Interviewer: The target here is a bacterial transcriptional regulator of the MarR family, and the binder is a 65-residue miniprotein. These are the two sequences at the outset.
Target sequence: MDATKRQITKIAREVNKLTLHTMRESGIGTGEFDLIHLVRHEPGISQKEISCRLNMDKGAVARRVASLEQKGYLIRRGNPADGRSQLLYATDKADTLKNSKASVEAAFYEWLIEELPEQEKADFLQILELLYLRSKTESRNGFPHVTKRLKDEGGRAEHPGPETLSGGEED
Starting binder sequence: MSESERKAQKALEKAKREGKVSPNVEAFFYLQLDDDEALLLLDNGEYLLIVYNDDGDVIDVYPVD

The predicted pose of the binder on its target:
Amino acid sequence: MDATKRQITKIAREVNKLTLHTMRESGIGTGEFDLIHLVRHEPGISQKEISCRLNMDKGAVARRVASLEQKGYLIRRGNPADGRSQLLYATDKADTLKNSKASVEAAFYEWLIEELPEQEKADFLQILELLYLRSKTESRNGFPHVTKRLKDEGGRAEHPGPETLSGGEED
Amino acid sequence: MSESERKAQKALEKAKREGKVSPNVEAFFYLQLDDDEALLLLDNGEYLLIVYNDDGDVIDVYPVD
Repeated sequence: MDATKRQITKIAREVNKLTLHTMRESGIGTGEFDLIHLVRHEPGISQKEISCRLNMDKGAVARRVASLEQKGYLIRRGNPADGRSQLLYATDKADTLKNSKASVEAAFYEWLIEELPEQEKADFLQILELLYLRSKTESRNGFPHVTKRLKDEGGRAEHPGPETLSGGEED
Repeated sequence: MSESERKAQKALEKAKREGKVSPNVEAFFYLQLDDDEALLLLDNGEYLLIVYNDDGDVIDVYPVD
């Protein structure tokens, strides 16, 4: 029935796996990433501020900051306004974690299609744009054609399965 | 734990209760995809897809490859 075999969905999932793979290779888990992300966006933030912003106890923040400093992702500088406090900054190593979603996607899709013959690549990109614009028109109008199709198929098919509702994954 | 860590742990516990993953795996990285879905990498290299309702409750969690 579905000639695409859900391959558009499955290929998009592979892109998200690439993001996870880069985090695995860096050795940076979720909590460490969240802390680095905060420091990158608020250079000079204190551990007390981090504790409030991430809703973490101060001891846990201190241990995570120390670990990230040892790994080379963060540095401390003395606070000229208060010699007892430390200001935190992300290092250049932390920049390796900042790849935007768009840049990760671009890298993956550029690699994915690069070995296609030039004419096939051009045809694919042209068809892709056509399908993209058609899908945007459908959603802008509230999905009138797809919802009608779902109602017609539901009346004929009588199949209340997880695969029908996209709650389950195939393969 | 951060918010993402809490979400990952809740989803992992559901997957363990339902027998969908080994009881010994741990969460490694949580990636929010959109309001309704997230992808969780486990320390054994497996991936879980997590599905949320509009209230943010986990309604399904299952392995994907």
What is this protein, and where on it does the binder sit?

Designer: MarR-family proteins are DNA-binding regulators that control the expression of bacterial genes. The site is mostly helical. One stretch runs from the target's Arg13 to Arg24, with Leu20 and Met23 as greasy spots among the basic Arg13, Lys17 and Arg24. Next comes a glycine-rich turn, Gly27 to Gly31, then Phe33 and Asp34, with Leu54, Met56 and Arg64 nearby. The binder meets this surface with its first helix and a set of strands. Every structure and every outcome we discuss is computed; none has been measured.

Interviewer: Start with the binder's first helix. The first mutant has asparagine in place of Ser4. What does the serine do?

Designer: Ser4 makes only light contact with the target's Thr30 and Asp34. The mutant is superior by the score, so asparagine carries forward into the parent sequence. Asn4 touches the same two residues just as lightly, while the binder's Phe28 gains contact with the target's Gly29. A larger polar side chain probably suits this polar spot, though the contacts hardly account for the gain.

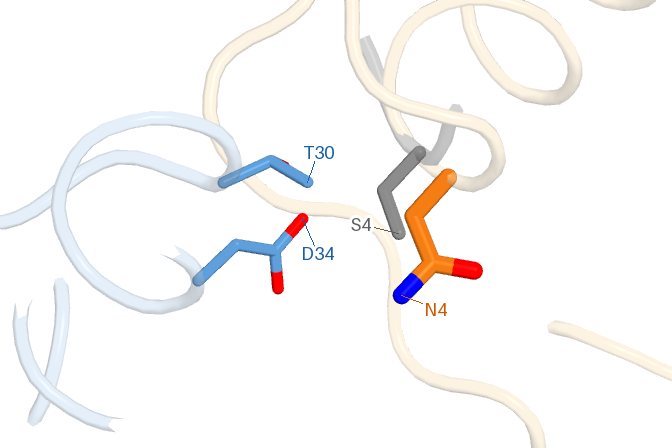
Asparagine in place of Ser4, with the old side chain in gray, the new one in orange and the target's Thr30 and Asp34 in blue. Dashes in these pictures mark polar contacts in a single prediction; the text follows the consensus of the predictions, so the two can differ.

Interviewer: Now the third strand: glutamine in place of Leu49. What is at stake there?

Designer: Not much contact. Leu49 just brushes the target's Arg13. By the score the mutant is level with the parent sequence, which stays as it is. Gln49 brushes Arg13 in the same way. So light a contact probably leaves the choice between a greasy and a polar side chain with little effect.

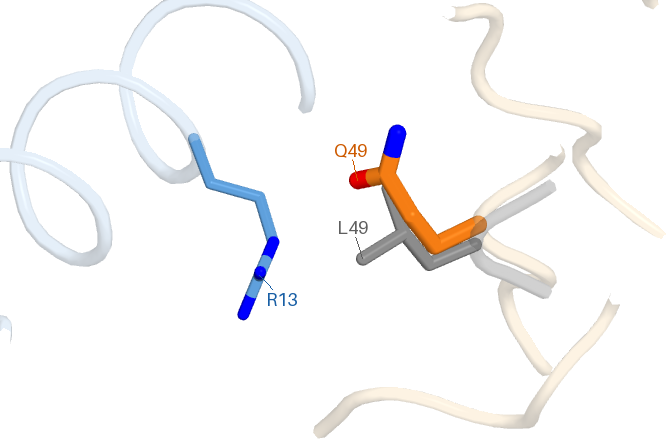
Glutamine in place of Leu49, near the target's Arg13.

Interviewer: On the first strand, the next mutant has tyrosine in place of Phe28. What does the phenylalanine hold?

Designer: Phe28 lies against the target's Arg24, Gly27, Ile28 and Gly29, and its backbone pairs with the backbone of the target's Thr30. This change is predicted neither to boost nor to diminish binding noticeably, and the parent sequence keeps its phenylalanine. Tyr28 retains Arg24, Ile28 and the backbone pairing, but gives up the two glycines. Tyrosine is also large and aromatic, which is probably why it is tolerated.

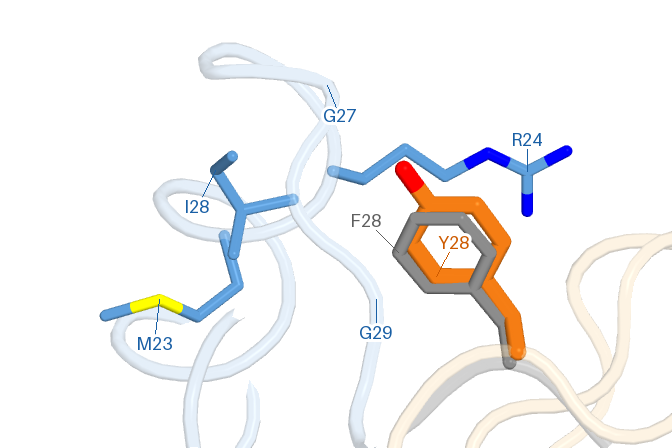
Tyrosine in place of Phe28, with the target's Met23, Arg24, Gly27, Ile28 and Gly29.

Interviewer: And alanine in place of Phe28, the same residue with the same contacts?

Designer: That mutant is far inferior by the score, and it is dropped. The model no longer settles on a definite placement for the binder, so there are no new contacts to read. Alanine has neither the size nor the aromatic ring that phenylalanine and tyrosine share, and that loss is the likely reason.

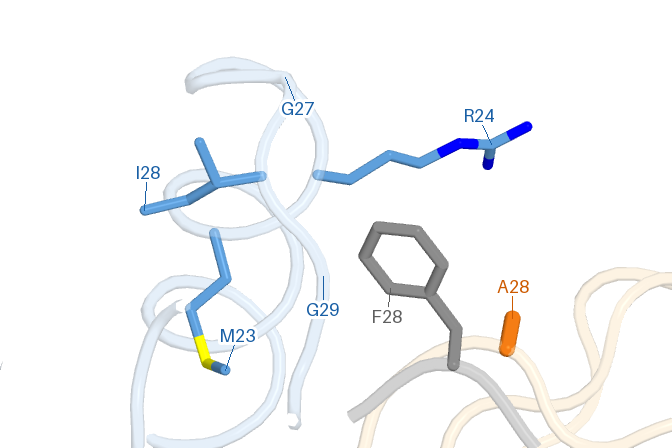
Alanine in place of Phe28, with the target's Met23, Arg24, Gly27, Ile28 and Gly29.

Interviewer: Back to the first helix, with lysine in place of Glu5. What does the glutamate touch?

Designer: Glu5 rests against the target's Thr30 and Gly31 and forms a salt bridge with the target's Arg64. The change is predicted to diminish binding severely, so Glu5 stays. Again the binder has no well-defined placement. Lysine reverses the charge, putting a positive group where the partner is a positive arginine, and repulsion is the plausible explanation.

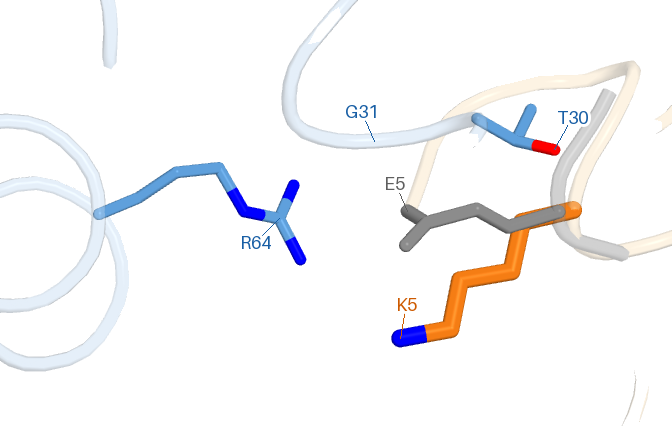
Lysine in place of Glu5, laid onto the earlier design's pose, with the target's Thr30, Gly31 and Arg64.

Interviewer: The next mutant has lysine in place of Tyr47, on the third strand.

Designer: Tyr47 covers the target's Lys17 and Leu20. With lysine there, the mutant is inferior by the score, a plain loss though not one of the largest, and the parent sequence is kept. The predicted placement is lost, so the explanation is an inference: a second positive charge beside Lys17 is unfavorable, and lysine is a poorer greasy partner for Leu20 than tyrosine.

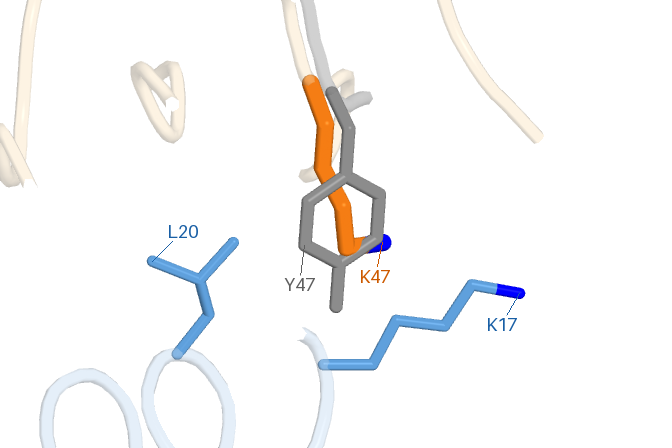
Lysine in place of Tyr47, with the target's Lys17 and Leu20.

Interviewer: What about negative charge? This mutant carries two changes, aspartate in place of Leu41 and aspartate in place of Tyr47.

Designer: In the parent sequence, Leu41 sits against the target's Leu20 and Arg24, and Tyr47 against Lys17 and Leu20. The pair of changes is predicted to diminish binding drastically, and neither is kept. The binder loses its defined position. Opposite charges near Lys17 and Arg24 might look attractive, but both changes remove greasy surface from Leu20, which probably costs more. The pair alone can't say which aspartate does more harm.

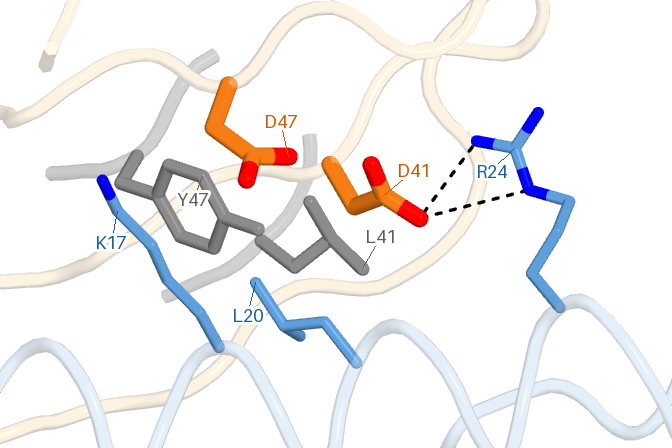
Aspartate in place of Leu41 and of Tyr47, with the target's Lys17, Leu20 and Arg24.

Interviewer: Next, glycine in place of Phe29, the neighbor of Phe28. What surrounds it?

Designer: Phe29 has the richest greasy surroundings in the interface: the target's Leu20, Met23, Gly29, Thr30 and Phe33. The glycine mutant is inferior by the score, and by a wide margin, so Phe29 stays. The model can't place this binder reliably either. Glycine has no side chain to offer that pocket, so the likely cause is the loss of a large hydrophobic group.

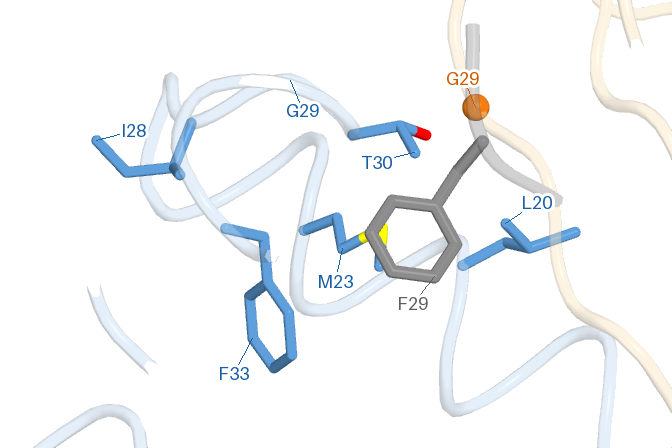
Glycine in place of Phe29, with the target's Leu20, Met23, Ile28, Gly29, Thr30 and Phe33.

Interviewer: Another double mutant: alanine in place of Glu5, together with glutamate in place of Leu33.

Designer: Glu5 has the salt bridge to the target's Arg64 described earlier, and Leu33 lies against the target's Asn16. Together the changes are predicted to diminish binding by a large amount, and the parent sequence stands. No dependable placement remains. Alanine can't form the salt bridge, and glutamate puts a charge where a greasy side chain had been. Either could be responsible; this mutant doesn't separate them.

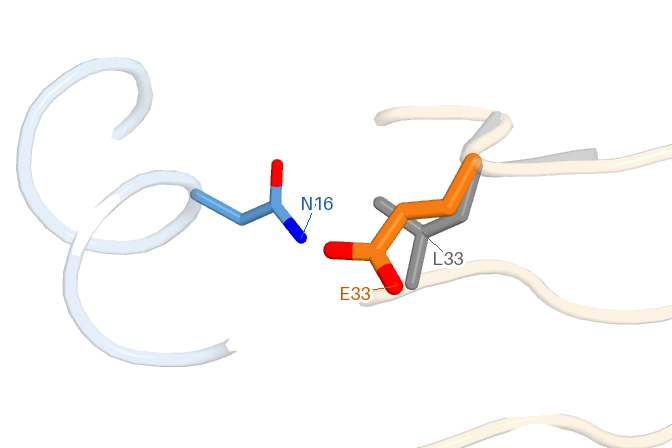
Glutamate in place of Leu33, laid onto the earlier design's pose, with the target's Asn16.

Interviewer: Position 4 again: tryptophan in place of Asn4, the asparagine now in the parent sequence.

Designer: Asn4 has its light contact with the target's Thr30 and Asp34. Tryptophan makes the mutant far inferior by the score, and Asn4 remains. The predicted placement breaks down. Both serine and asparagine are small and polar, so the likely trouble is the bulk and greasiness of tryptophan beside a polar threonine and a charged aspartate.

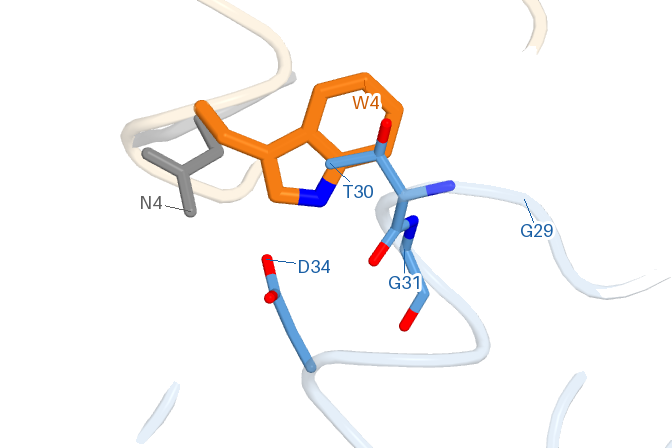
Tryptophan in place of Asn4, laid onto the earlier design's pose, with the target's Gly29, Thr30, Gly31 and Asp34.

Interviewer: Near the start of the chain, the next mutant has threonine in place of Ser2.

Designer: Ser2 hydrogen-bonds to the target's Asp34 and rests against it. The change is predicted to boost binding, a plain gain, and threonine joins the parent sequence. Thr2 keeps the hydrogen bond and also reaches the target's Leu54 and Met56. Threonine has the hydroxyl of serine plus a methyl group, which probably supplies the added greasy contact.

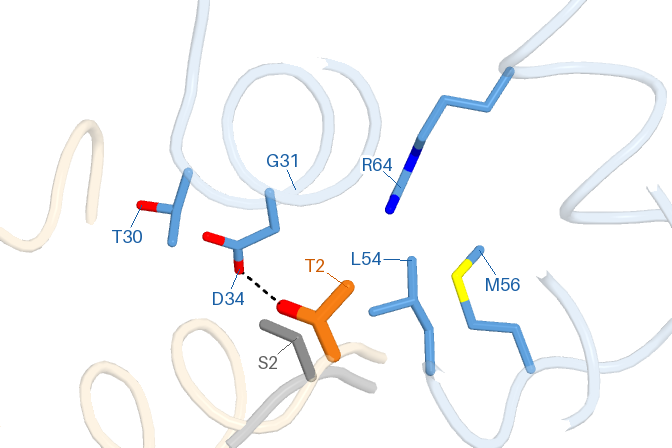
Threonine in place of Ser2, with the target's Thr30, Gly31, Asp34, Leu54, Met56 and Arg64.

Interviewer: Aspartate in place of Leu41 now comes on its own, with Tyr47 left alone. What does that show?

Designer: Leu41 still contacts the target's Leu20 and Arg24 in the parent sequence. The single change is far inferior by the score and is not carried forward. This time the binder is placed, and Asp41 does form a salt bridge with Arg24 while still touching Leu20. Elsewhere, the backbone pairing between the binder's Phe28 and the target's Thr30 disappears, as does a hydrogen bond from the backbone of the binder's Asp43 to Arg24. A charged group is probably a poor substitute for leucine beside Leu20, and the salt bridge doesn't compensate. This change is harmful even without the one at Tyr47.

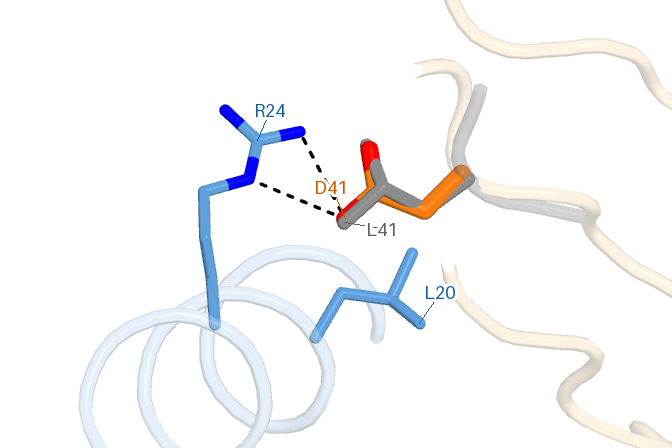
Aspartate in place of Leu41, with the target's Leu20 and Arg24.

Interviewer: Then serine in place of Tyr30, on the first strand.

Designer: Tyr30's listed contact comes from its backbone, which hydrogen-bonds to the target's Thr30. The mutant is predicted to diminish binding greatly, so the tyrosine stays. Ser30 makes that same backbone bond, and the binder's Asp34 even gains a salt bridge with the target's Lys101. Lost are the backbone hydrogen bonds from the binder's Phe28 to Thr30 and from its Asp43 to Arg24. Swapping a large aromatic residue for a small polar one may disturb the strand, but the contacts don't fully explain so large a drop.

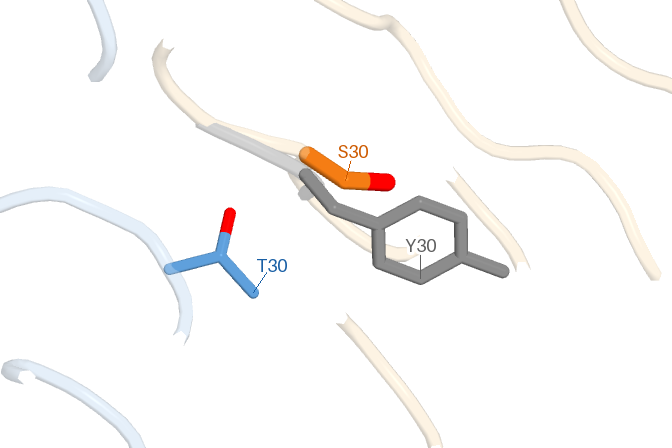
Serine in place of Tyr30, with the target's Thr30.

Interviewer: A conservative-looking change next: aspartate in place of Glu5, which keeps the negative charge.

Designer: Glu5 is still against the target's Thr30 and Gly31, bridged to Arg64. Even so, aspartate leaves the mutant far inferior by the score, and the parent sequence keeps glutamate. The binder's placement becomes uncertain. Aspartate is one carbon shorter, so perhaps it can't serve Arg64 and the neighboring contacts at once. Charge alone seems not to be enough here.

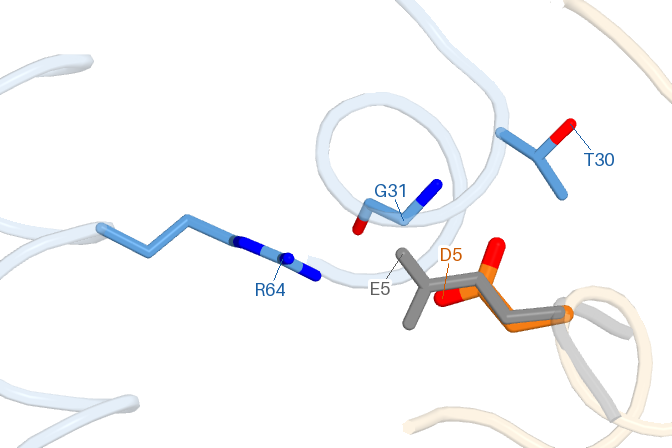
Aspartate in place of Glu5, with the target's Thr30, Gly31 and Arg64.

Interviewer: Isoleucine in place of Leu33 is also a small step in chemistry.

Designer: Yes, both are greasy and equal in size. Leu33 lies against the target's Asn16. The isoleucine mutant is superior by the score, and the change enters the parent sequence. Ile33 touches Asn16 just as leucine does, so the contacts don't explain the gain.

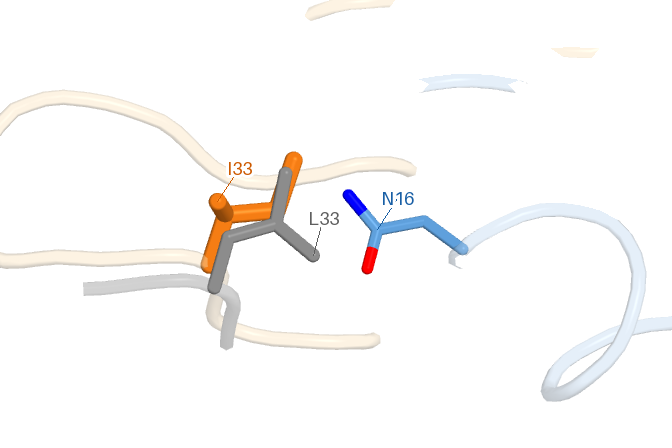
Isoleucine in place of Leu33, with the target's Asn16.

Interviewer: Two changes at once: serine in place of Phe28 and lysine in place of Tyr62.

Designer: Phe28 lies on the target's Met23, Arg24, Gly27 and Ile28, with backbone bonds to Thr30. Tyr62 hydrogen-bonds to the backbone of the target's Gly167 and rests against it. The double mutant is predicted to diminish binding heavily, and the parent sequence is unchanged. Ser28 only grazes Arg24, Gly29 and Thr30, and Lys62 has no lasting contact. The binder's Ile33, Leu42 and Val64 also lose their contacts with Asn16, Arg24 and Arg13. Losing the aromatic ring at position 28 is a likely contributor, but the share due to Lys62 is unknown.

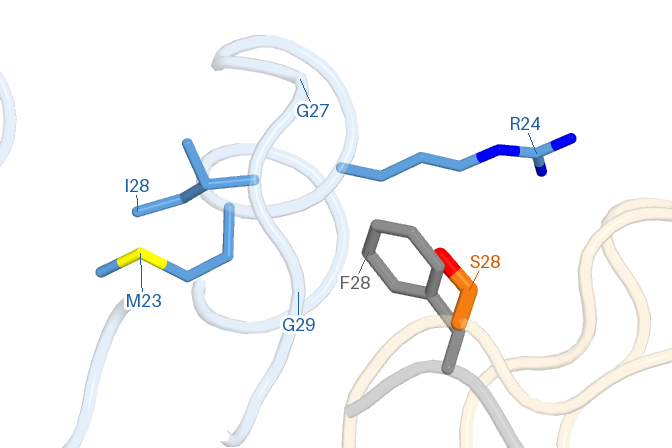
Serine in place of Phe28, with the target's Met23, Arg24, Gly27, Ile28 and Gly29.

Interviewer: On the second strand, methionine in place of Leu39.

Designer: Leu39 contacts the target's Asn16 and Leu20. By the score this mutant is about even with the parent sequence, so leucine stays for now. Met39 keeps both contacts and adds Arg13, while the binder's Phe28 lets go of Met23 and its Val64 lets go of Arg13. One greasy side chain replaces another, and the small gains and losses may roughly cancel.

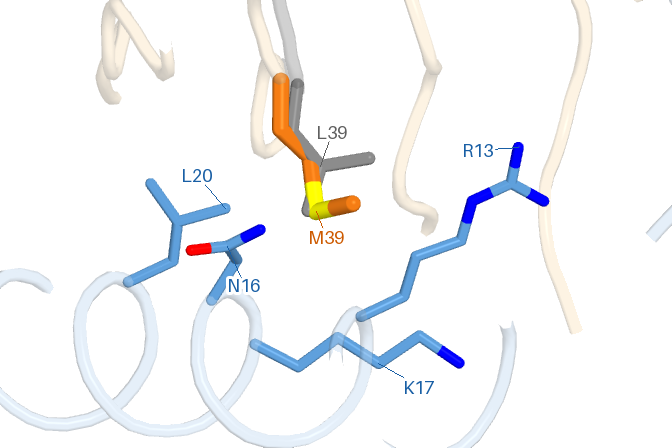
Methionine in place of Leu39, with the target's Arg13, Asn16, Lys17 and Leu20.

Interviewer: The same methionine in place of Leu39, now joined by aspartate in place of Gly45?

Designer: Gly45 has only slight contact with the target's Arg24, and Leu39 has the contacts just described. This pair is superior by the score, and both changes go into the parent sequence. Asp45 forms a salt bridge with Arg24, and Met39 touches Arg13, Asn16, Lys17 and Leu20. Some contacts are lost, namely Leu42 to Arg24, Val64 to Arg13 and Asp65 to the target's Asp171. Since methionine alone is neutral, the gain seems to need Asp45, either by itself or in combination, and its opposite charge to Arg24 is the likely reason.

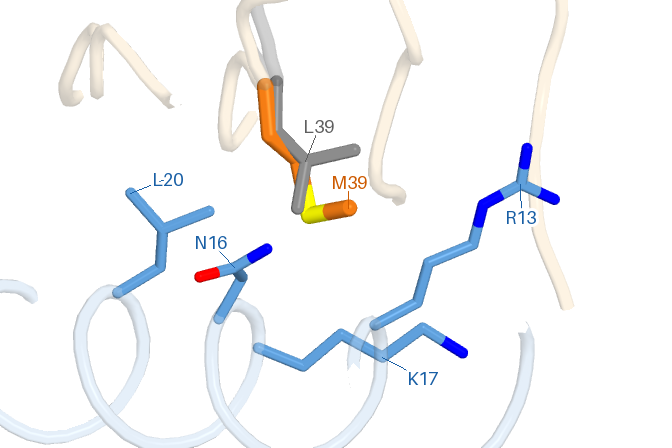
Methionine in place of Leu39, from the mutant that also has aspartate in place of Gly45, with the target's Arg13, Asn16, Lys17 and Leu20.

Interviewer: And isoleucine in place of Tyr47, with threonine in place of Val51?

Designer: Tyr47 covers the target's Lys17 and Leu20, while Val51 has no lasting contact with the target. The mutant is predicted to bind about as well as the parent sequence, which therefore stays. Ile47 still covers Lys17 and Leu20, Thr51 remains out of contact, and the binder's Phe29 loses its touch on Leu20. Isoleucine is greasy, as Leu20 probably requires, though the two changes aren't tested apart.

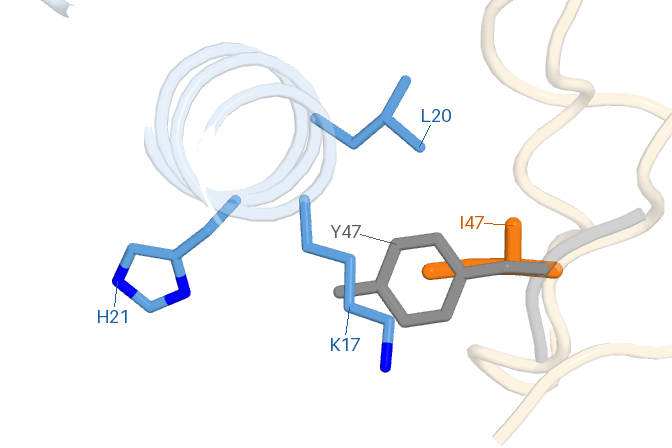
Isoleucine in place of Tyr47, with the target's Lys17, Leu20 and His21.

Interviewer: Which design stands as the overall best?

Designer: The parent sequence with Thr2, Asn4, Ile33, Met39 and Asp45. It is far superior to the starting design by the score, and its predicted placement is confident.
Final binder sequence: MTENERKAQKALEKAKREGKVSPNVEAFFYLQIDDDEAMLLLDNDEYLLIVYNDDGDVIDVYPVD

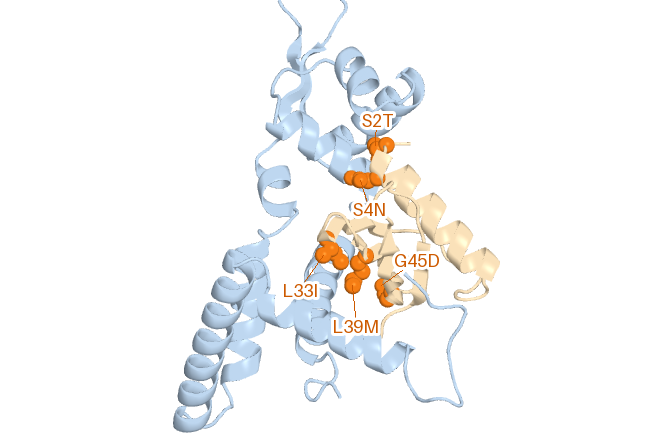
The whole final complex, with the target in pale blue, the binder in pale orange and the side chains that differ from the start as orange spheres.

Interviewer: So what does this target want from a binder?

Designer: The predictions favor a greasy center with well-placed charges around it. Position 28 wants a large aromatic: phenylalanine and tyrosine score alike, while alanine fails. Phe29 fills the pocket around the target's Leu20, Met23 and Phe33, and glycine there is very costly. Leu41 should stay greasy, since aspartate fails even with a salt bridge to Arg24. Position 47 accepts tyrosine and probably isoleucine, but not lysine beside Lys17. Tyr30 is best kept, although the reason is unclear.

At position 5, glutamate is the only residue that holds up opposite Arg64; lysine and the shorter aspartate both fail. Position 2 favors threonine, which bonds to Asp34 and reaches Leu54 and Met56. Position 4 prefers small and polar, asparagine over serine, and rejects tryptophan. Isoleucine is favored at position 33, and methionine is acceptable at 39. Aspartate at 45 looks useful against Arg24, though it is tested only alongside that methionine.

What to avoid, then, is shrinking the aromatics, adding positive charge near Lys17 or Arg64, and trading greasy contact with Leu20 for charge. A negative charge seems to help where it replaces little, as at Gly45, and to hurt where it displaces a working leucine, as at Leu41.